Scientist: The target is glutaredoxin from Gelidium, possibly just one domain of it: MNIDNIINNYAIVIFIKGEASNPKCIYSVKVIDILNELNVPYKAINILCSPGMKEELKTYSNWPTIPQIYIDGEFIGGVDIITEMYYKKELQEILEVLLNS

The starting design is a 65-residue minibinder: PPPSKGEALRRLLIEFLRTSAPGYREKHPEKFARLVERIEALEDSDDFDALDDLDDEAFEIARRA

Predicted complex (target, then binder):
């Protein structure tokens, strides 16, 4: 898998369990719900389609959990970080700047 | 002190279950309580694989409810 290529071809990339239309774990559902509430475009990659992708992502980001969220080519965090940023309105501010620039 | 990553993740999982599986909670209160206890019993350690497994289990319960 070429993580660098994926995260640099889309403004928002999420690595989740399942598809955006059919997530397969609660943490993935939470991230999708947040992004859908904000009505922003994102690329969802299903880590269940490739053996070893979960471990490659953990090594790449030095982050122990799935899902993982990347914005403008940079690792932002997992479900805990994204949820906190959403409640503090910090995520909305970042995405507004990114998508309106 | 602020919650650890493990504690933050466990709290998110339990809160989702309580809001998204009310039918399961009503129909199977003892199994629901045991699932919550298993999540809460995870120590704040590098046991994220166990938490990942509980996330998968909780999702299946919420989906079927």
């Amino acid at each position: 898998m070429n993580i660098d290529n994926i995260i640099n071809n889309y403004a928002i990339v999420i690595f989740i369990k399942g598809e955006a239309s059919n997530p397969k774990c609660i943490y993935s559902v939470k991230v999708i719900d947040i992004l859908n509430e904000l009505n922003v475009p994102y690329k969802a990659i299903n880590i269940l389609c490739s053996p070893g992708m979960k471990e490659e992502l953990k090594t790449y980001s030095n982050w122990p959990t799935i899902p993982q969220i990347y914005i403008d080519g940079e690792f932002i965090g997992g479900v805990d970080i994204i949820t906190e940023m959403y409640y503090k309105k910090e995520l909305q501010e970042i995405l507004e700047v990114l998508l309106n620039s | 002190p602020p919650p650890s990553k493990g504690e933050a993740l466990r709290r998110l999982l339990i809160e989702f279950l309580r809001t998204s599986a009310p039918g399961y909670r009503e129909k199977h209160p003892e199994k629901f309580a045991r699932l919550v206890e298993r999540i809460e019993a995870l120590e704040d350690s590098d046991d994220f694989d166990a938490l990942d497994d509980l996330d998968d289990e909780a999702f299946e319960i919420a989906r079927r409810a």

Where do they meet?

Colleague: The binder's helices 1 and 3 lie against the target's C25, I26 and Y27, reaching W63, P64 and T65 in a loop and V79, D80 and T83 in a helix. Every structure and outcome here is computed, not measured.

Scientist: Each step mutates the incumbent, the best design so far. First comes F59M in helix 3, where the phenylalanine packs against the target's P23, K24, C25, I26 and V29. True or false: the variant binds less tightly?

Colleague: True, in the prediction, so F59 stays. Methionine misses P23. The binder's D49 also loses its salt bridge to the target's K58, and its D55 a hydrogen bond to Y27. A flexible chain probably covers this patch less well than a ring.

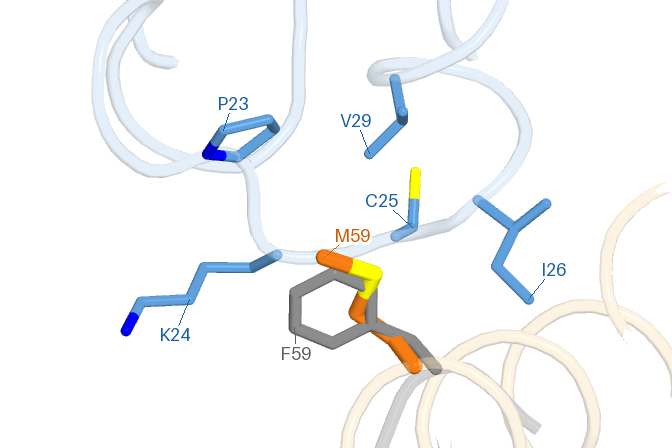
F59M beside target P23 to I26 and V29, with the old side chain gray, the new one orange and target residues blue. Here and below, any dashes link polar atoms that lie close in one sampled model; the text counts only contacts that most of the models share.

Scientist: L12I changes a helix 1 leucine touching the target's V79, D80 and T83. Does the binder attach better?

Colleague: Yes, it is predicted to, and L12I is carried forward. Isoleucine keeps V79 but trades D80 and T83 for Y27 and K30, while the binder's K5 gains a hydrogen bond to T65. Branching nearer the backbone may suit the space beside Y27.

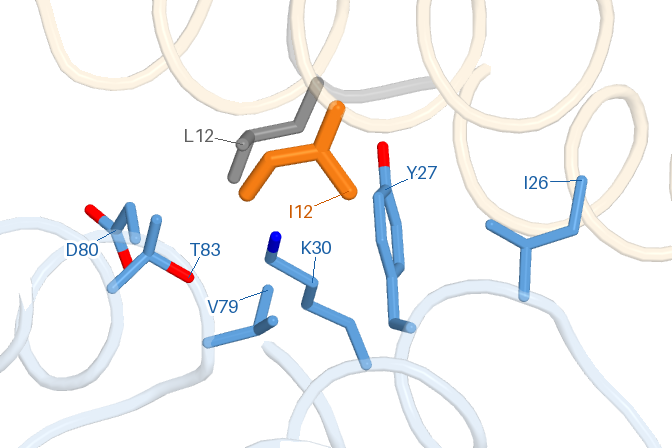
L12I with target I26, Y27, K30, V79, D80 and T83.

Scientist: Do E15Q and L51P help or hurt? E15 in helix 1 has no lasting contact, and L51 in helix 3 grazes the target's Y27.

Colleague: They hurt badly, with no reliable binding arrangement predicted. Proline may disrupt helix 3, though neither mutation is tested alone.

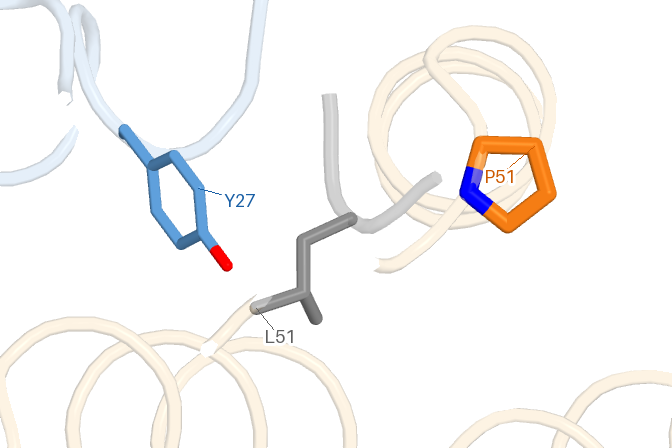
L51P overlaid on the incumbent's pose, near target Y27.

Scientist: Next are I14V, off the interface in helix 1, and F48Y, whose helix 3 ring rests on the target's P64 and T65. True or false: binding weakens?

Colleague: False; predicted binding is roughly equal, and the incumbent stays. Valine also makes no steady contact, and tyrosine keeps the same partners, so this loop seems to accept either ring.

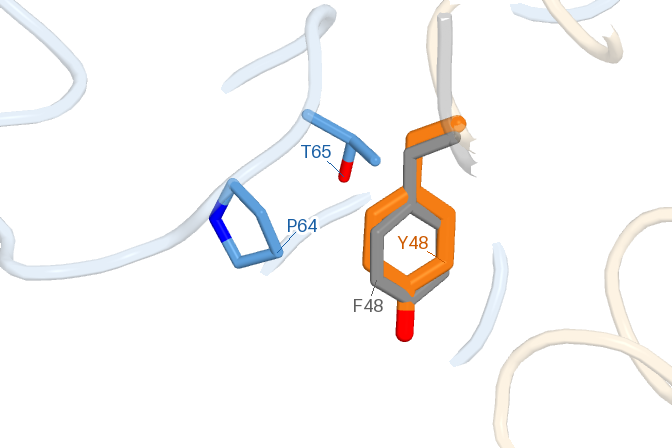
F48Y against target P64 and T65.

Scientist: In helix 1, L13 packs against the target's I26 and Y27, while E15 stays clear. Is attachment better with L13P and E15D?

Colleague: No, it is predicted to be far poorer, with no dependable placement. Proline removes a backbone hydrogen-bond donor and aspartate favors helices less than glutamate, so either could contribute.

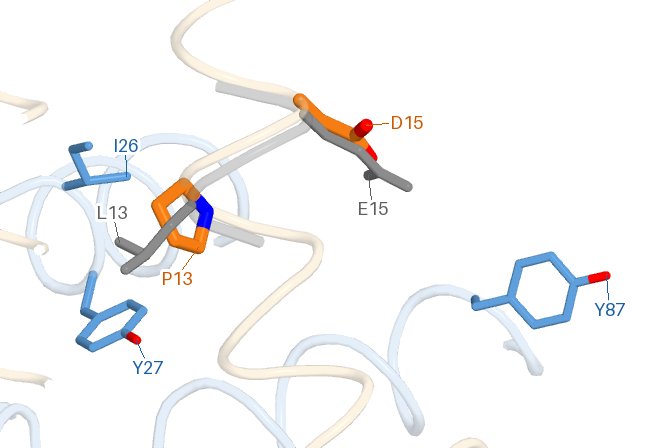
L13P and E15D with target I26, Y27 and Y87.

Scientist: F16 in helix 1 touches the target's I26 and V29, and L51 skims Y27. Do F16Y and L51W help or hurt?

Colleague: They help in the model, and both join the incumbent. Tyrosine keeps the same partners, and tryptophan still only skims Y27. The binder's A8 gains D80, while its K5 leaves W63, P64 and T65. These contacts don't explain the gain.

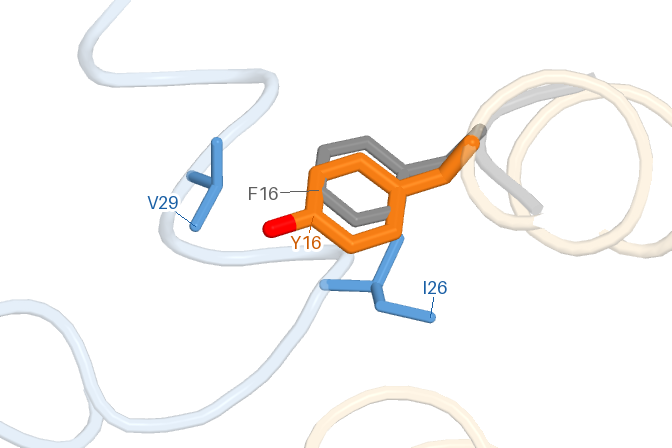
F16Y beside target I26 and V29.

Scientist: Now K5N and D55V. K5 in helix 1 forms a salt bridge with the target's D80. D55 in helix 3 lies against C25, I26 and Y27, hydrogen bonding to the backbone of the last two. True or false: the variant binds less tightly?

Colleague: True, predicted binding is far weaker. Asparagine makes a backbone hydrogen bond with D80, and valine touches only Y27. Aspartate can accept hydrogen bonds from the amides at the start of a helix and valine cannot, but losing the salt bridge may matter too.

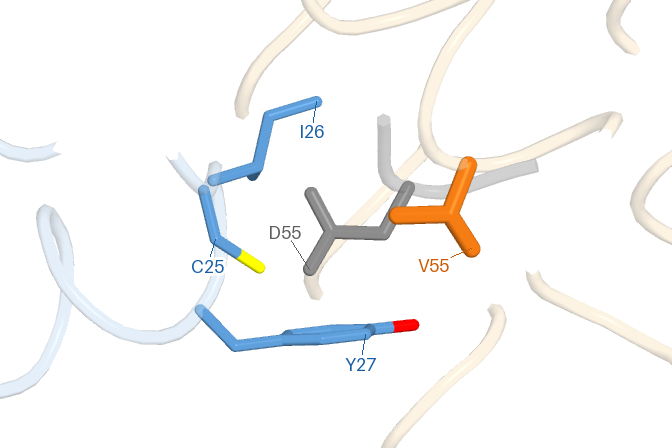
D55V with target C25, I26 and Y27.

Scientist: F59 now covers the target's P23 through I26. Does F59L make the binder attach better?

Colleague: No, much less well by prediction. Leucine retains only K24 and I26, and the binder's Y16 loses V29. Being hydrophobic is apparently not enough here.

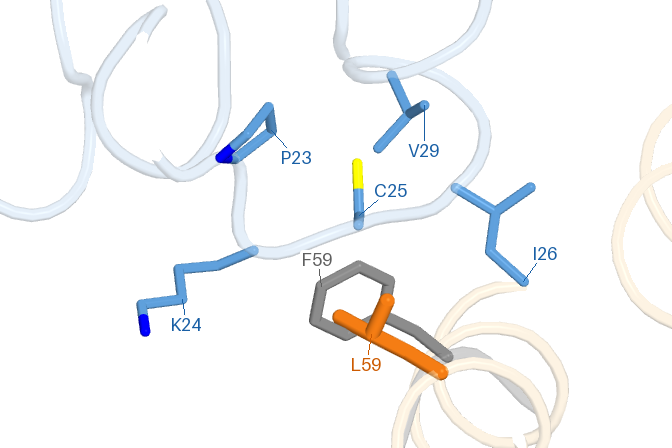
F59L with target P23 to I26 and V29.

Scientist: Does L13K, at the leucine against the target's I26 and Y27, help or hurt?

Colleague: It hurts greatly, and the prediction finds no convincing complex. This lone mutation suggests the nonpolar patch is a poor place for a charge.

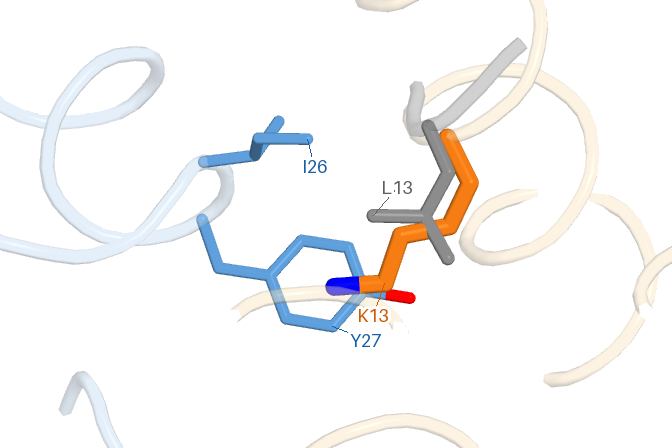
L13K overlaid on the incumbent's pose, beside target I26 and Y27.

Scientist: L13N and F59E change the residues meeting the target's I26 and Y27, and P23 through I26, respectively. True or false: binding weakens?

Colleague: True, drastically in the model, leaving no trustworthy pose. Both put polar groups where hydrophobic ones flank I26, which probably costs packing, though their shares can't be separated.

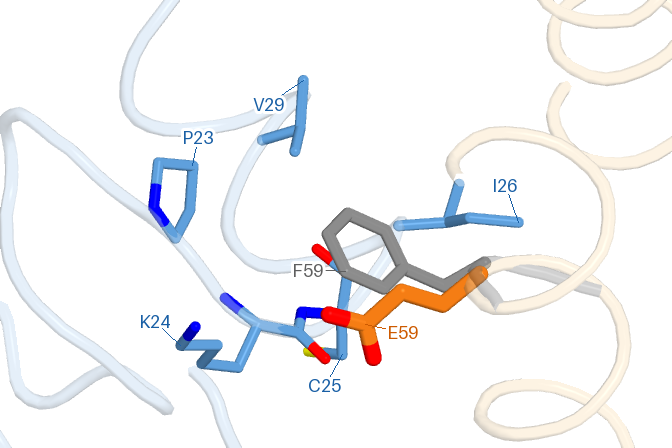
F59E overlaid on the incumbent's pose, with target P23 to I26 and V29.

Scientist: D52 in helix 3 pairs with the target's K54, and D55 holds the backbone of I26 and Y27. Do D52S and D55P improve attachment?

Colleague: No, predicted attachment is far worse, and the binder's position is uncertain. Both carboxylates go and a proline enters the helix; any of these changes could be responsible.

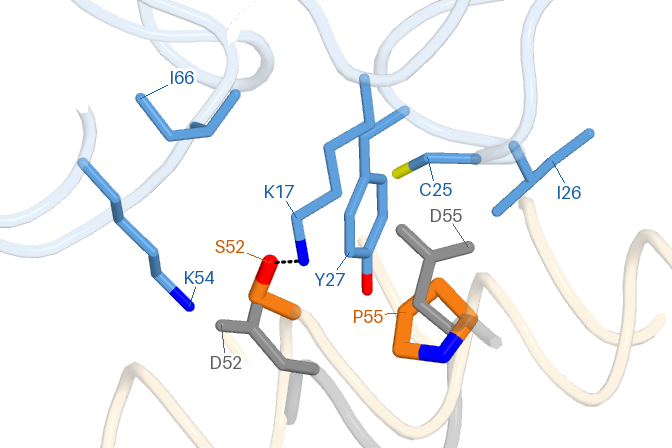
D55P and D52S with target K17, C25, I26, Y27, K54 and I66.

Scientist: What about L13I and F48P, at the binder's contacts with I26 and Y27 and with P64 and T65? Help or hurt?

Colleague: They are predicted to hurt. Isoleucine keeps both partners, but proline misses T65. The binder also loses K5's salt bridge and L9's backbone hydrogen bond to the target's Y27, perhaps because the helices sit differently.

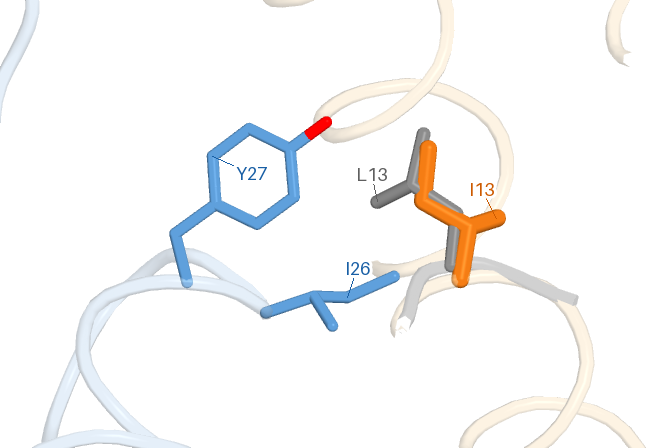
L13I against target I26 and Y27.

Scientist: Take P2I and A58S. P2, in the opening loop, brushes the target's E84, and A58 in helix 3 brushes I26. True or false: the variant binds less tightly?

Colleague: True, and the predicted loss is large. Isoleucine grazes the target's E84 and K88, and serine still grazes I26. Such faint contacts don't account for it.

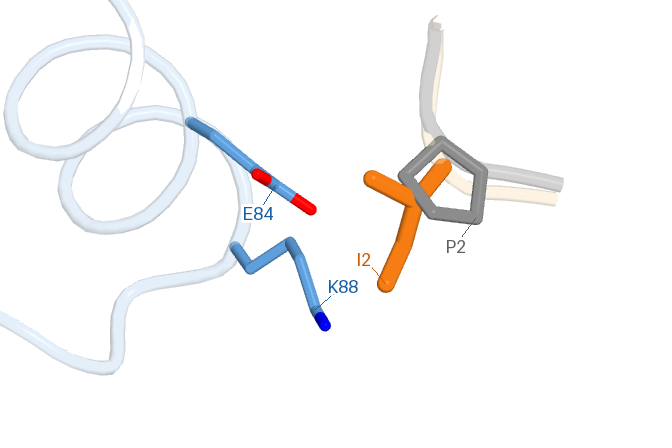
P2I near target E84 and K88.

Scientist: F59M comes up on the present incumbent, whose ring spans the target's P23 through I26. Does it attach better?

Colleague: No, it is again predicted to attach less well. Methionine misses P23 and the binder's Y16 loses V29, although its K5 regains a hydrogen bond to T65. The ring's breadth seems to matter in both backgrounds.

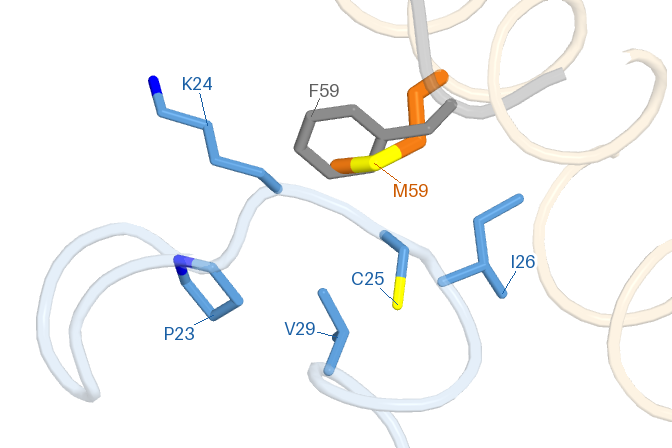
F59M with target P23 to I26 and V29.

Scientist: K5 pairs with the target's D80, while R10, also in helix 1, has no steady partner. Do K5P and R10V help or hurt?

Colleague: They hurt severely in the prediction. Proline hardly reaches D80, and valine stays off the interface. The lost charge pair is a plausible cause, but valine could also destabilize the helix.

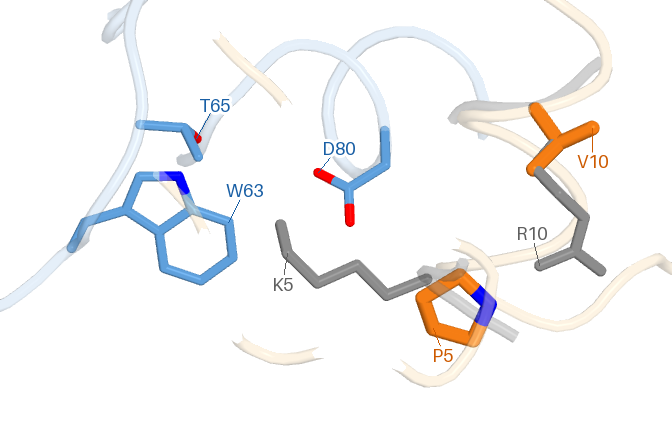
K5P and R10V with target W63, T65 and D80.

Scientist: Y16 rests on the target's I26 and V29, and A58 just reaches I26. True or false: Y16F with A58I weakens binding?

Colleague: False; computed binding is about the same, so neither is kept. Phenylalanine holds the same partners and isoleucine packs against I26. The binder's E15 gains a salt bridge to the target's K30, while its L9 loses the hydrogen bond to Y27. Gains and losses may cancel.

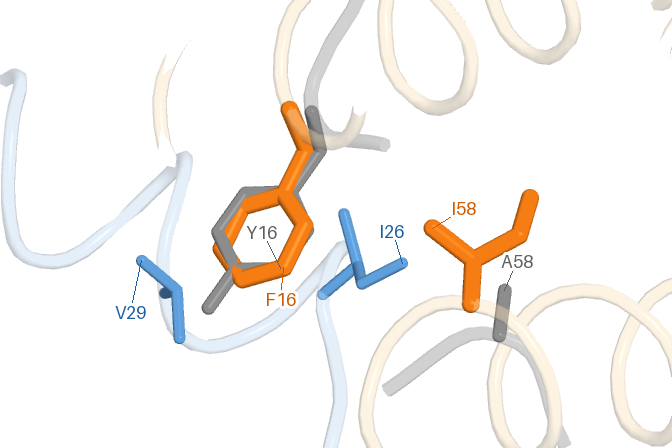
Y16F and A58I beside target I26 and V29.

Scientist: S4 in the opening loop has no stable contact, and A8 in helix 1 touches the target's D80. Do S4T and A8I make the binder attach better?

Colleague: Yes, according to the prediction, and both enter the incumbent. Threonine stays off the interface, while isoleucine spreads across D80, T83 and E84. That extra packing may outweigh K5's lost salt bridge, though A8I isn't isolated.

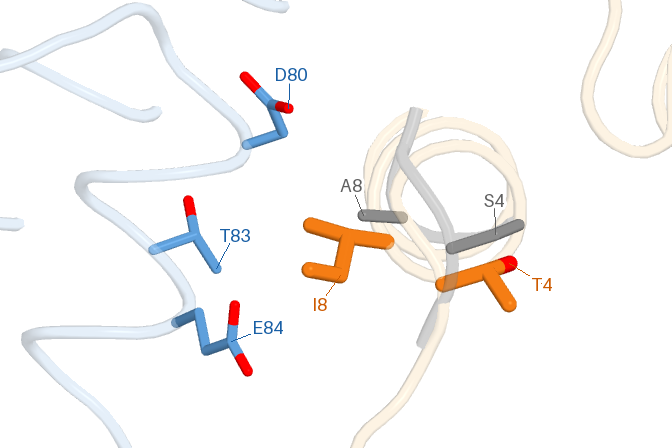
A8I and S4T with target D80, T83 and E84.

Scientist: K5 now simply packs against the target's D80, and F59 against K24, C25 and I26. Do K5A and F59L help or hurt?

Colleague: They hurt heavily in the model. Alanine scarcely touches D80. Leucine keeps the ring's partners, but the binder's D55 stops packing against Y27. This fits the earlier result for F59L alone.

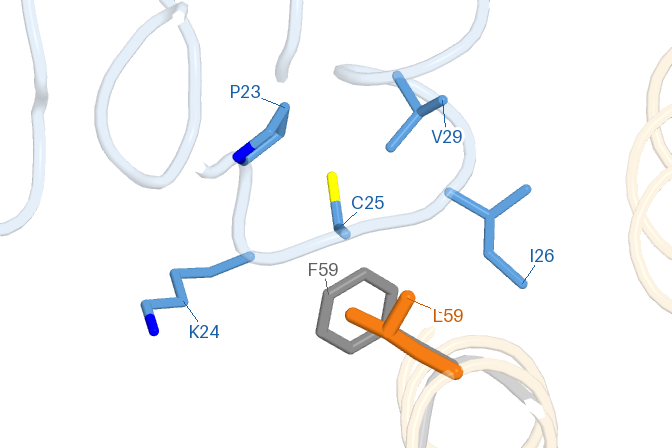
F59L with target P23 to I26 and V29.

Scientist: Now K5A by itself, at the lysine lying against the target's D80. True or false: binding weakens?

Colleague: True, it is predicted to weaken, though less than with F59L added. Alanine still touches D80, so lysine's length or charge probably contributes even without a steady salt bridge.

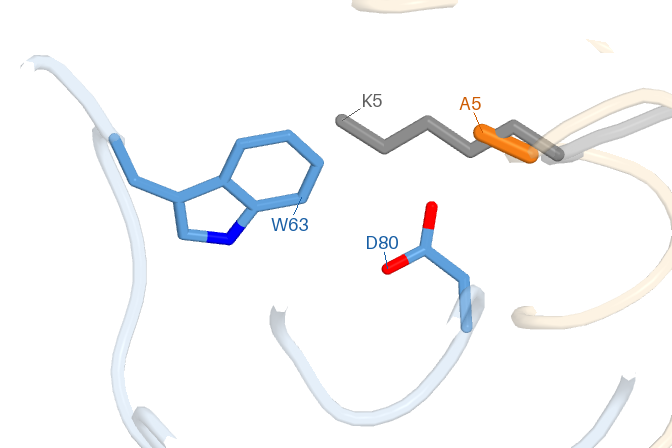
K5A near target W63 and D80.

Scientist: Which design comes out best overall?

Colleague: The one carrying S4T, A8I, L12I, F16Y and L51W, with a confidently modelled interface and far better predicted binding than the start: PPPTKGEILRRILIEYLRTSAPGYREKHPEKFARLVERIEALEDSDDFDAWDDLDDEAFEIARRA

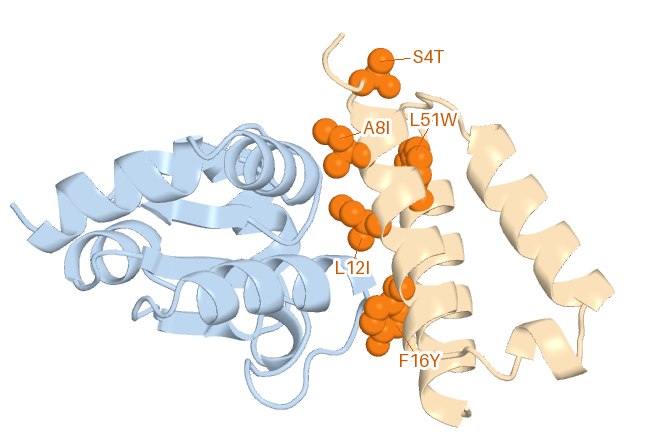
The final complex, target pale blue and binder pale orange, with side chains that differ from the start as orange spheres.

Scientist: So what does this target want from a binder?

Colleague: The predictions favor hydrophobic packing around the target's I26 and Y27, from binder L9, I12 and L13 and a ring at 16. They favor phenylalanine at 59 across the target's K24 to I26, and accept phenylalanine or tyrosine at 48 against P64 and T65. Near the target's D80, they favor lysine at 5 and probably isoleucine at 8. Binder D55 holds the backbone of I26 and Y27, and D52 pairs with K54; both look worth keeping, though neither is changed alone.

They disfavor lysine at 13, methionine or leucine at 59, and alanine at 5. Every variant adding a proline to a helix also fares worse, though always alongside another mutation.